Reading a designed interface, mutation by mutation: a minibinder against an LprI-like domain

The most distinctive residue of this binding site is a methionine near the start of a target helix, just after a glycine-containing loop. In the starting design three binder side chains converged on it: a phenylalanine, a leucine and a lysine. The target is the lysozyme inhibitor LprI-like N-terminal domain-containing protein from Rhizobium, and the binder is a minibinder of 90 residues.

Target sequence: MRVSLCLLASGIATFIAFGANAEDLDCNNPVTQADMTACERARQETADKALNAQYKITRAALATLDKDLGADGGAEKALVKAQRAWMDFRDAECEVTGFQARGGTMEPMLVAGCIAGLTDQRTKQLKELAETMGN

Starting binder sequence: QTYRMSEDASDAEIRRRVAQFLRSPDGRALVAKARAYVEAHGGANPFDNEEFFAEVVLAIRRFLPDLKPGSRAFIRFLVKFKLEVLRLLQ

This is the structural model for those sequences.
Amino acid sequence: MRVSLCLLASGIATFIAFGANAEDLDCNNPVTQADMTACERARQETADKALNAQYKITRAALATLDKDLGADGGAEKALVKAQRAWMDFRDAECEVTGFQARGGTMEPMLVAGCIAGLTDQRTKQLKELAETMGN
Amino acid sequence: QTYRMSEDASDAEIRRRVAQFLRSPDGRALVAKARAYVEAHGGANPFDNEEFFAEVVLAIRRFLPDLKPGSRAFIRFLVKFKLEVLRLLQ
């Protein structure tokens, strides 16, 4: 959101940090490499928050299923295991994707975008799972 | 001259559009600028230069006006264009 730094000292020509920061970012029309990378990192952050929220919902749905299954339960534990494996897959897959720009400043842009995209896909999968297991 | 390309374009479609862009006046001018940059900067990657990168982005926006700048298909096109330019400069 915001953040930065702005500081002045009275009676001195003190300086405020200058340069692009999140307040100048236009993700509808990024032009510089720095802005495109920042926009991908922002998209990654948004996707991560959405996944975390959906994961809590889906875990709760599977915990309810486990209560109904009694001794045959284990769905929530299986989900926790699946999510850990998925995170490892996501990070490794996006490392491969970043190699298209290895050795340049575009590499982090590709990695962040890949992570954001796979994370959005996982959120959709977990939402569908919760809907299937609910009601 | 502008072209259409969808967000779910195949790799083959992206390669075709990149080839068309490379033959365009904007594409040829960018290759010439990239070559001059490499010669002037000891082989440094011109895509790491923000001024050149911005020129590339703006030229792609003119060529593929239906794509949102920074979208997945836009970035896929940009990456393929970069790889082809660097190959041409070898």

That methionine is the target's Met106. Around it lay two other surfaces: a target loop running from Asn28 to Thr32, which leads into a helix carrying Gln33, Met36, Glu40 and Arg43, and the loop from Gly103 to Thr105. The starting binder met them mainly with its helices 3 and 4. Its Phe53 packed on Thr32, Gln33, Met36 and Met106, its Glu50 hydrogen-bonded to the backbone of Gln33 and Ala34, and its Asp48, in a loop, hydrogen-bonded to Thr105. Nothing here was tested at the bench: the structures and the effects described are both the output of a structure prediction model.

Each mutant below was built on the reference, meaning the best design up to that point. The starting design was the first reference.

Mutant 1. Introduced into the binder, F53H, P65S and L78M together gave a predicted affinity that was improved, and all three were carried forward. On helix 3, Phe53 had packed on Thr32, Gln33, Met36 and Met106; His53 kept the first three, left Met106 and hydrogen-bonded to the backbone of Val31. On helix 4, residue 78 moved from Met106 to Met36. Residue 65, in a loop, had no steady target contact before or after. The pose shifted: Lys82 gained a hydrogen bond to Gln33, while Asp48 and Glu50 each lost one to the target's backbone. Histidine's polar ring probably suited the exposed backbone, but this mutant could not divide the credit.

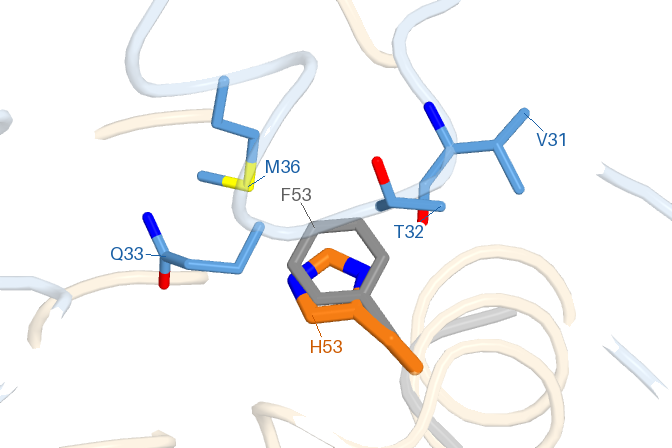
F53H, with the old side chain in gray, the new one in orange and the target's Val31, Thr32, Gln33 and Met36 in blue. Each close-up shows one of several predicted models, with close polar atoms joined by dashes; the description keeps to bonds found in a majority of the models.

Mutant 2. If the binder was given R35F, A36G and M78F, it was predicted to bind the target far worse, so the reference stood. Arg35 and Ala36, on helix 2, had no steady target contact, whereas Met78 packed on the target's Met36. The model found no reliable placement for the mutant, so its new contacts cannot be read. Phenylalanine is bulkier and stiffer than methionine and may have fitted poorly beside Met36, although the other two mutations could equally have mattered.

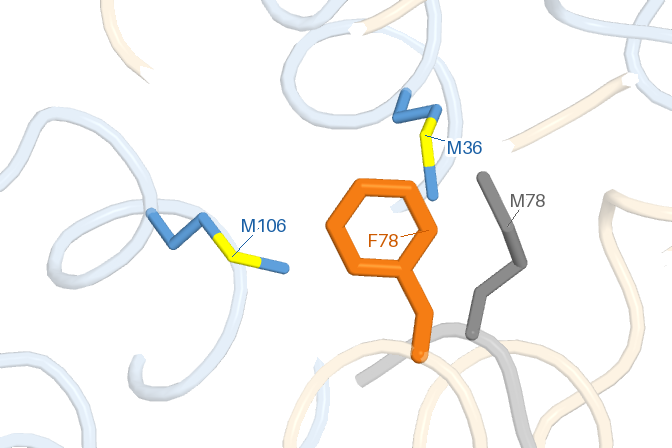
M78F, drawn with the target's Met36 and Met106.

Mutant 3. Relative to the reference, E55R, K82P and L83Q made the binder a far poorer binder of the target, by prediction, and were dropped. Glu55 had no steady target contact. Lys82 had hydrogen-bonded to Gln33 and packed on Met106, and Leu83 had packed on Gln100 and Met106. No dependable pose emerged to show what replaced them. Proline commonly disrupts a helix, and residue 82 lies in helix 4, so K82P is a likely contributor, though not an isolated one.

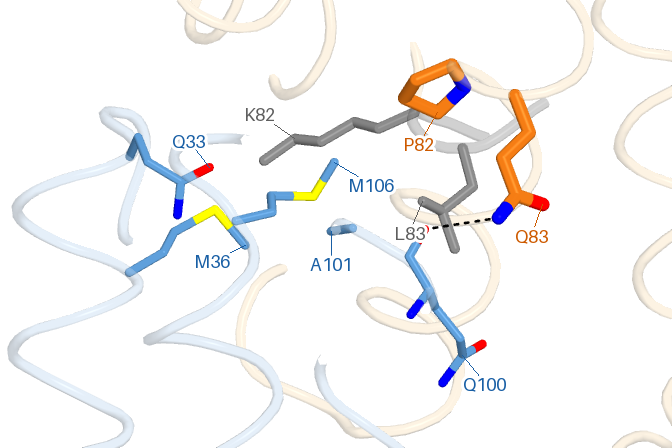
K82P and L83Q, drawn with the target's Gln33, Met36, Gln100, Ala101 and Met106.

Mutant 4. Once H53F was introduced, the modelled interaction between binder and target weakened greatly, and the histidine was kept. This single mutation restored the original residue at position 53 only. Phe53 regained Met106 and held Thr32, Gln33 and Met36, but lost the hydrogen bond to the backbone of Val31. The pose shifted as well: Asp48 and Glu50 recovered backbone hydrogen bonds, while Arg72 lost its salt bridge with Glu40 and Lys82 its bond to Gln33. A phenylalanine side chain cannot hydrogen-bond as histidine's does, which probably counted for more than the extra packing.

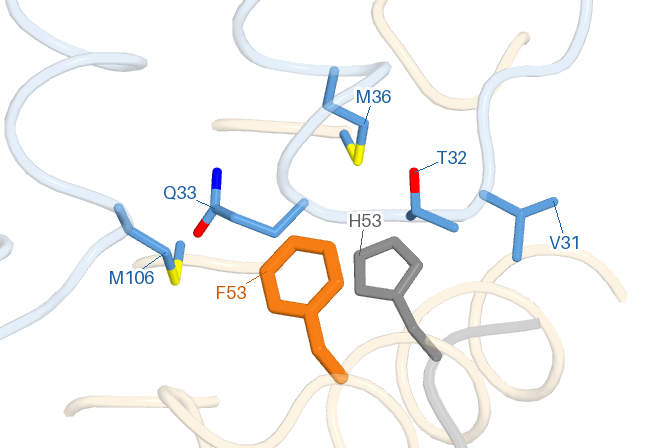
H53F, drawn with the target's Val31, Thr32, Gln33, Met36 and Met106.

Mutant 5. Introduced into the binder, R61K gave a predicted affinity that was improved, and it joined the reference. Residue 61 sits on helix 3 near the target's Asn29. In the reference, Arg61 only grazed that asparagine; Lys61 made no steady contact at all. The positive charge was retained and the side chain became slightly smaller, but the contacts do not account for the gain.

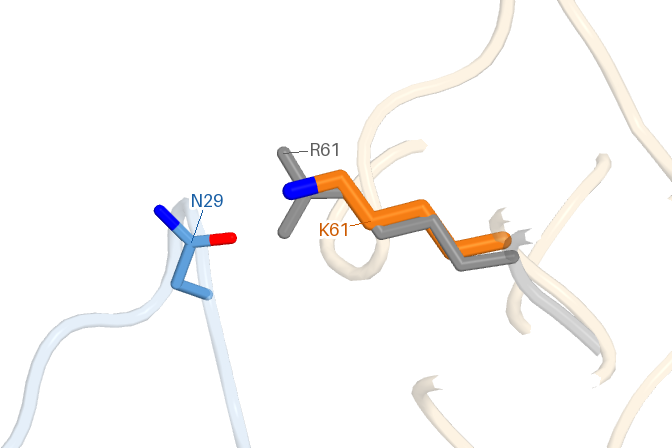
R61K, drawn with the target's Asn29.

Mutant 6. If the binder was given R72K, M78R and L83V, it was predicted to bind the target far worse, and the reference was unchanged. All three residues lie on helix 4. Arg72 had formed a salt bridge with Glu40 while sitting close to the like-charged Arg43, Met78 had packed on Met36, and Leu83 had packed on Gln100 and Met106. The mutant's pose was too uncertain to interpret. M78R would bring a charge to a greasy contact with Met36, a plausible cost, but the three effects cannot be separated.

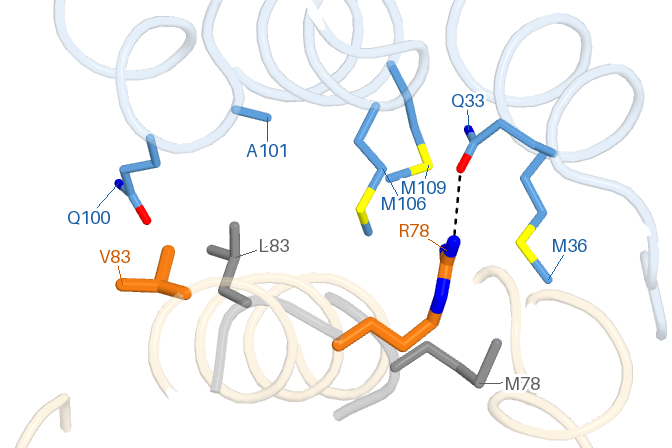
M78R and L83V, drawn with the target's Gln33, Met36, Gln100, Ala101, Met106 and Met109.

Mutant 7. Relative to the reference, D48R made the binder a far poorer binder of the target, by prediction, and was not kept. Asp48 sits in the loop before helix 3, where it hydrogen-bonded to Thr105 and packed on it. With arginine there, the model no longer placed the binder with any confidence. Arginine is much larger than aspartate and carries the opposite charge, so it probably could not take over this compact polar contact.

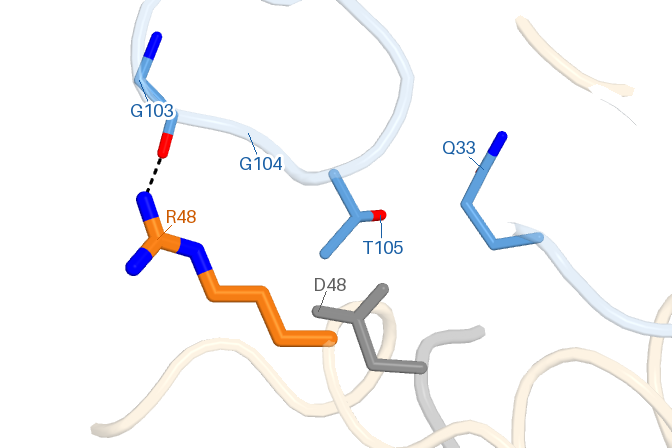
D48R, drawn with the target's Gln33, Gly103, Gly104 and Thr105.

Mutant 8. Once F47M, R72T and L83I were introduced, the modelled interaction between binder and target weakened, though less drastically than in the mutant before, and the reference stayed. Phe47 had grazed Gln33; Met47 grazed Thr105 instead. Thr72 lost the salt bridge with Glu40 and merely brushed Arg43, and Ile83 kept Gln100 but lost Met106. Asp48 and Glu50 gained backbone hydrogen bonds, while Val57 lost Val31 and Ile75 lost Met36. Threonine has no charge with which to hold Glu40, which may explain part of the decline.

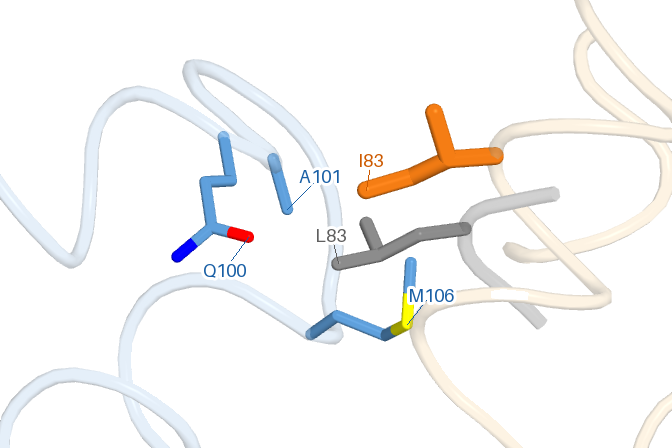
L83I, drawn with the target's Gln100, Ala101 and Met106.

Mutant 9. Introduced into the binder, A54L, P69W and R72E gave a predicted affinity that was severely compromised, and none was retained. Ala54, on helix 3, had lightly touched Val31; Pro69, in a loop, had skimmed Asn28, Asn29 and Pro30; Arg72 had paired with Glu40. The prediction offered no trustworthy view of the new contacts. R72E would set a negative charge near Glu40, where repulsion is likely, although Arg43 is also close and two bulky replacements came with it.

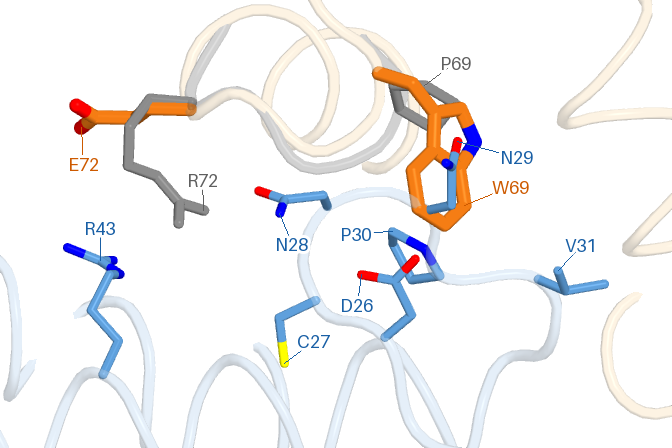
P69W and R72E, with the mutant laid onto the earlier design's pose and the target's Asp26, Cys27, Asn28, Asn29, Pro30, Val31 and Arg43 drawn.

Mutant 10. If the binder was given H53P, it was predicted to bind the target far worse, so the histidine remained. His53 had hydrogen-bonded to the backbone of Val31 and packed on Thr32, Gln33 and Met36. No firm pose was produced with proline in its place. Residue 53 lies within helix 3, and proline both fits poorly inside a helix and lacks a polar side chain, so the loss is unsurprising.

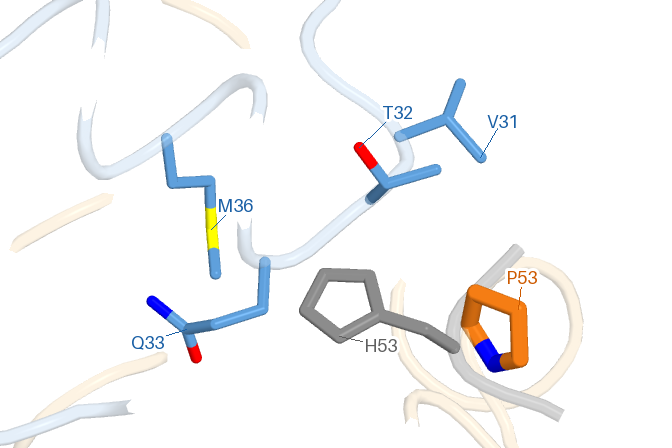
H53P, drawn with the target's Val31, Thr32, Gln33 and Met36.

Mutant 11. Relative to the reference, D48Y made the binder a far poorer binder of the target, by prediction, and was set aside. The contact at stake was again that of Asp48 with Thr105, both a hydrogen bond and packing. The model could not settle where the tyrosine mutant should sit. Tyrosine can form hydrogen bonds, but it is far bulkier than aspartate and uncharged, so size, lost charge or both may be to blame.

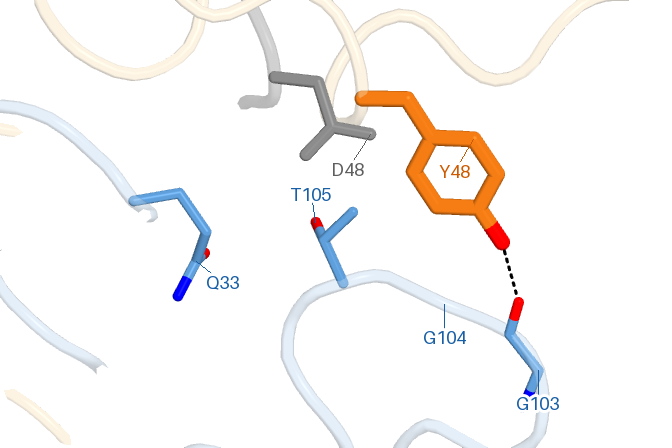
D48Y, drawn with the target's Gln33, Gly103, Gly104 and Thr105.

Mutant 12. Once V57A, G70T and L83K were introduced, the modelled interaction between binder and target weakened greatly, and the reference was retained. Val57, on helix 3, had packed on Val31. Gly70, in a loop, had shared a backbone-to-backbone hydrogen bond with Asn28. Leu83 had packed on Gln100 and Met106. What became of these contacts is unclear, because the predicted pose was unreliable. L83K replaced a nonpolar side chain with a charged one beside Met106, a possible cause that this combination cannot confirm.

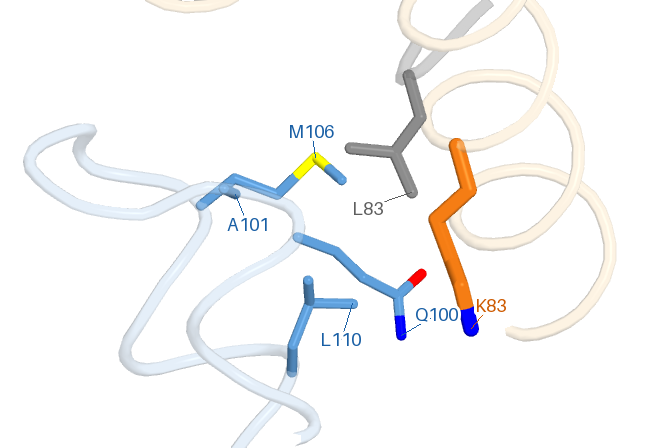
L83K, drawn with the target's Gln100, Ala101, Met106 and Leu110.

Mutant 13. Introduced into the binder, K82H gave a predicted affinity that was compromised, and the lysine was kept. Lys82 had hydrogen-bonded to Gln33 and packed on Met106; His82 packed on Ala101 and Met106 without that bond. The pose shifted. Asp48 and Glu50 gained backbone hydrogen bonds, but Val57 lost its packing on Val31, Ile75 lost Met36, and Gly70 lost its backbone bond with Asn28. Losing the nonpolar contact between Val57 and Val31 probably contributed.

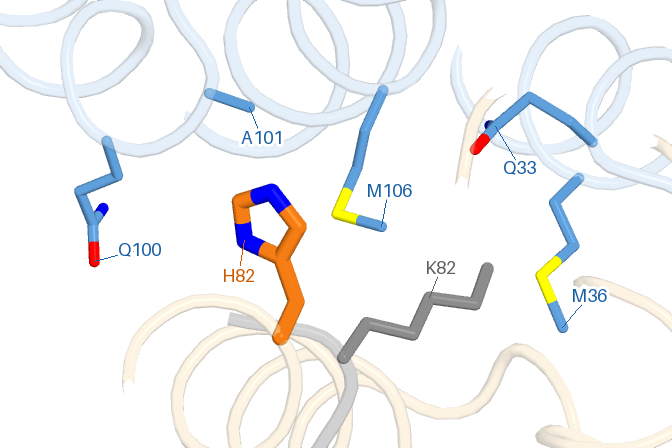
K82H, drawn with the target's Gln33, Met36, Gln100, Ala101 and Met106.

Mutant 14. If the binder was given K82R, it was predicted to bind the target better, and the mutation became part of the reference. Arg82 gave up the hydrogen bond to Gln33, formed one to the backbone of Gln100, and packed on Ala101 and Met106. With a shift in pose, Asp48 gained packing on Gly104 and a hydrogen bond to the backbone of Thr105, and Glu50 gained one to the backbone of Gln33. Against this, Ile75 lost Met36, Leu83 lost Gln100, and Gly70 lost its bond with Asn28. Arginine keeps lysine's charge and has more hydrogen-bonding groups, which likely helped it use this surface.

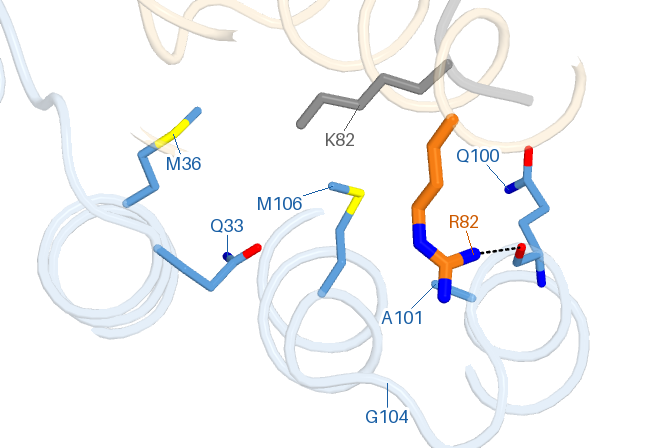
K82R, drawn with the target's Gln33, Met36, Gln100, Ala101, Gly104 and Met106.

Mutant 15. Relative to the reference, A32E, A54K and K68Q made the binder a roughly equivalent binder of the target, by prediction, and they were not carried forward. Residue 32, on helix 2, had no steady target contact in either form, and residue 68 only brushed Asn28 in both. Lys54 packed on Val31, which Ala54 had barely reached. However, His53 lost its hydrogen bond to the backbone of Val31, and Leu58 its packing there. The gain and losses around Val31 may have cancelled out.

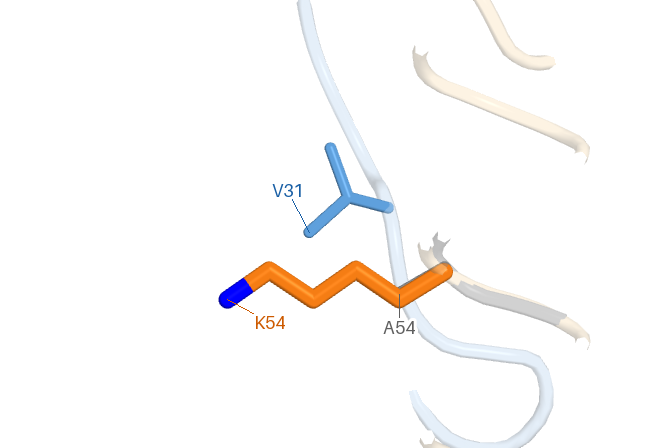
A54K, drawn with the target's Val31.

Mutant 16. Once D48Q, V79A and R82H were introduced, the modelled interaction between binder and target weakened greatly, and the reference stood. Gln48 hydrogen-bonded to the backbone of Gly103, but Asp48's packing on Gly104 and Thr105 and its hydrogen bonds to Thr105 were gone. Ala79 still touched Gln100 and Leu110, and His82 reproduced Arg82's listed contacts. Glu50 lost Thr32 and its bond to the backbone of Ala34. Glutamine lacks aspartate's charge, and the clearest direct losses were at position 48, though the mutations were not separated.

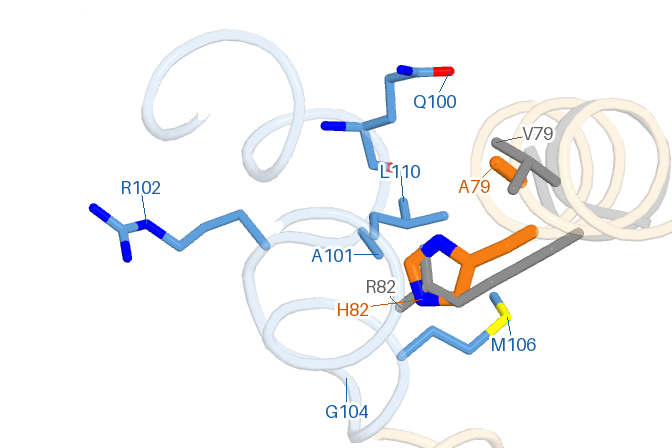
V79A and R82H, drawn with the target's Gln100, Ala101, Arg102, Gly104, Met106 and Leu110.

Mutant 17. Introduced into the binder, H53T gave a predicted affinity that was severely compromised, and the histidine stayed. By now His53 hydrogen-bonded to the backbone of both Val31 and Gln33 and packed on Thr32, Gln33 and Met36. Thr53 kept only the packing on Gln33. Glu50 also lost its contacts with Gln33, and Asp48 lost Gly104, while Ile75 gained Met36. Threonine is polar but small, and probably could not span the area the histidine ring had covered.

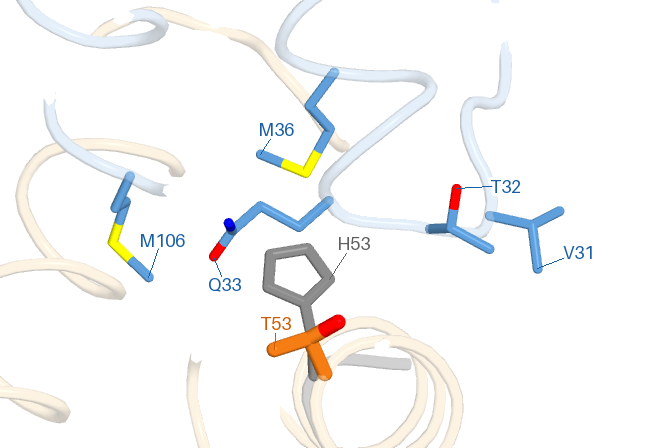
H53T, drawn with the target's Val31, Thr32, Gln33, Met36 and Met106.

Mutant 18. If the binder was given N49D, H53F and M78L, it was predicted to bind the target worse, and the reference was left as it was. Residue 49, in the loop beside Asp48, had no steady target contact before or after. Leu78 kept Met78's packing on Met36 and Met106. Phe53 added Met106 but lost both backbone hydrogen bonds; elsewhere, Glu50 lost Thr32 and Ile75 lost Met109. Phenylalanine's inability to replace those bonds is the likeliest reason, in keeping with H53F alone.

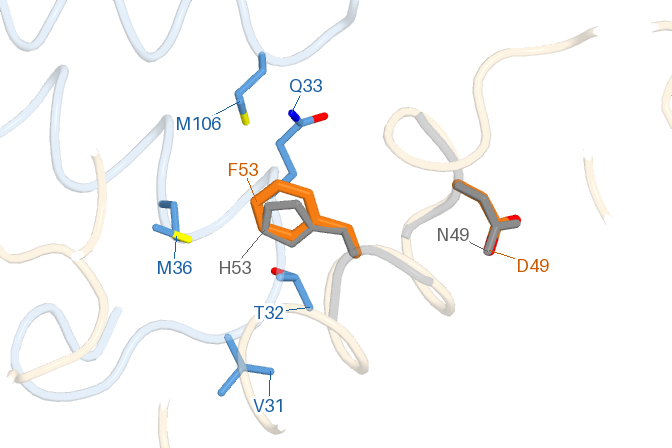
N49D and H53F, drawn with the target's Val31, Thr32, Gln33, Met36 and Met106.

The overall best was therefore mutant 14, which carried F53H, R61K, P65S, L78M and K82R. It was predicted to bind far better than the starting design, with a confidently modelled interface.

Final binder sequence: QTYRMSEDASDAEIRRRVAQFLRSPDGRALVAKARAYVEAHGGANPFDNEEFHAEVVLAIKRFLSDLKPGSRAFIRFMVKFRLEVLRLLQ

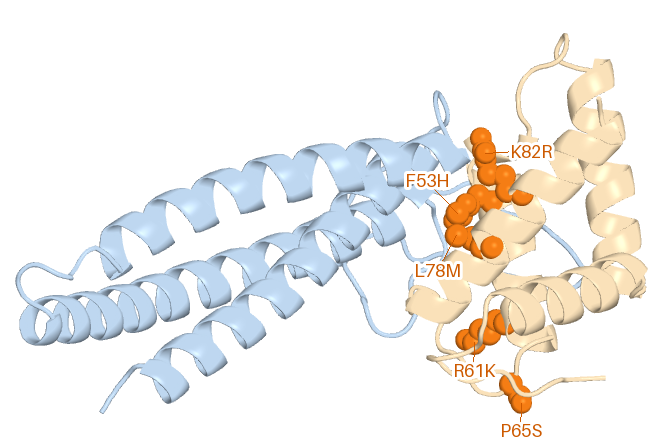
The whole final complex, with the target in pale blue, the binder in pale orange and the side chains that differ from the start as orange spheres.

What does this target want from a binder? The predictions favored polar side chains that reach its exposed backbone, set among nonpolar ones that cover its methionines and Val31.

Position 53 gave the clearest lesson. It favored histidine, which combined hydrogen bonds to the backbone of Val31 and Gln33 with packing on Thr32, Gln33 and Met36. Phenylalanine, proline and threonine each brought a large predicted loss when tried alone. Packing without hydrogen bonds was not enough, and neither was a small polar side chain.

Position 48 favored a compact, acidic residue facing Gly104 and Thr105. Arginine and tyrosine each failed badly alone, and glutamine did so in company. Nearby, Glu50 served the backbone of Gln33 and Ala34; it was never mutated, so its importance is inferred from its contacts alone.

Position 82 favored a long, positively charged side chain. Arginine, which reached the backbone of Gln100 and packed on Ala101 and Met106, was preferred to lysine, and lysine to histidine. The hydrogen bond to Gln100 was not sufficient by itself, since histidine also made it in a combination that fared far worse.

Position 78 appears to want a flexible nonpolar residue against Met36 and Met106. Methionine served in the final design, and leucine kept the same contacts, but every change there came with others, so the poor results with phenylalanine and arginine are only suggestive. The same doubt covers Val57 on Val31, Val79 on Gln100 and Leu110, and Arg72 between Glu40 and Arg43. Leu58, also on Val31, was never changed. Lysine was favored over arginine at position 61, for reasons the contacts do not reveal.

The predictions advise against proline within helix 3 and, less certainly, helix 4; against bulky or positively charged replacements for Asp48; and, tentatively, against placing charge beside the target's methionines in place of a nonpolar residue. They also caution against counting contacts gained without weighing those lost, as both phenylalanine at position 53 and lysine at position 54 showed.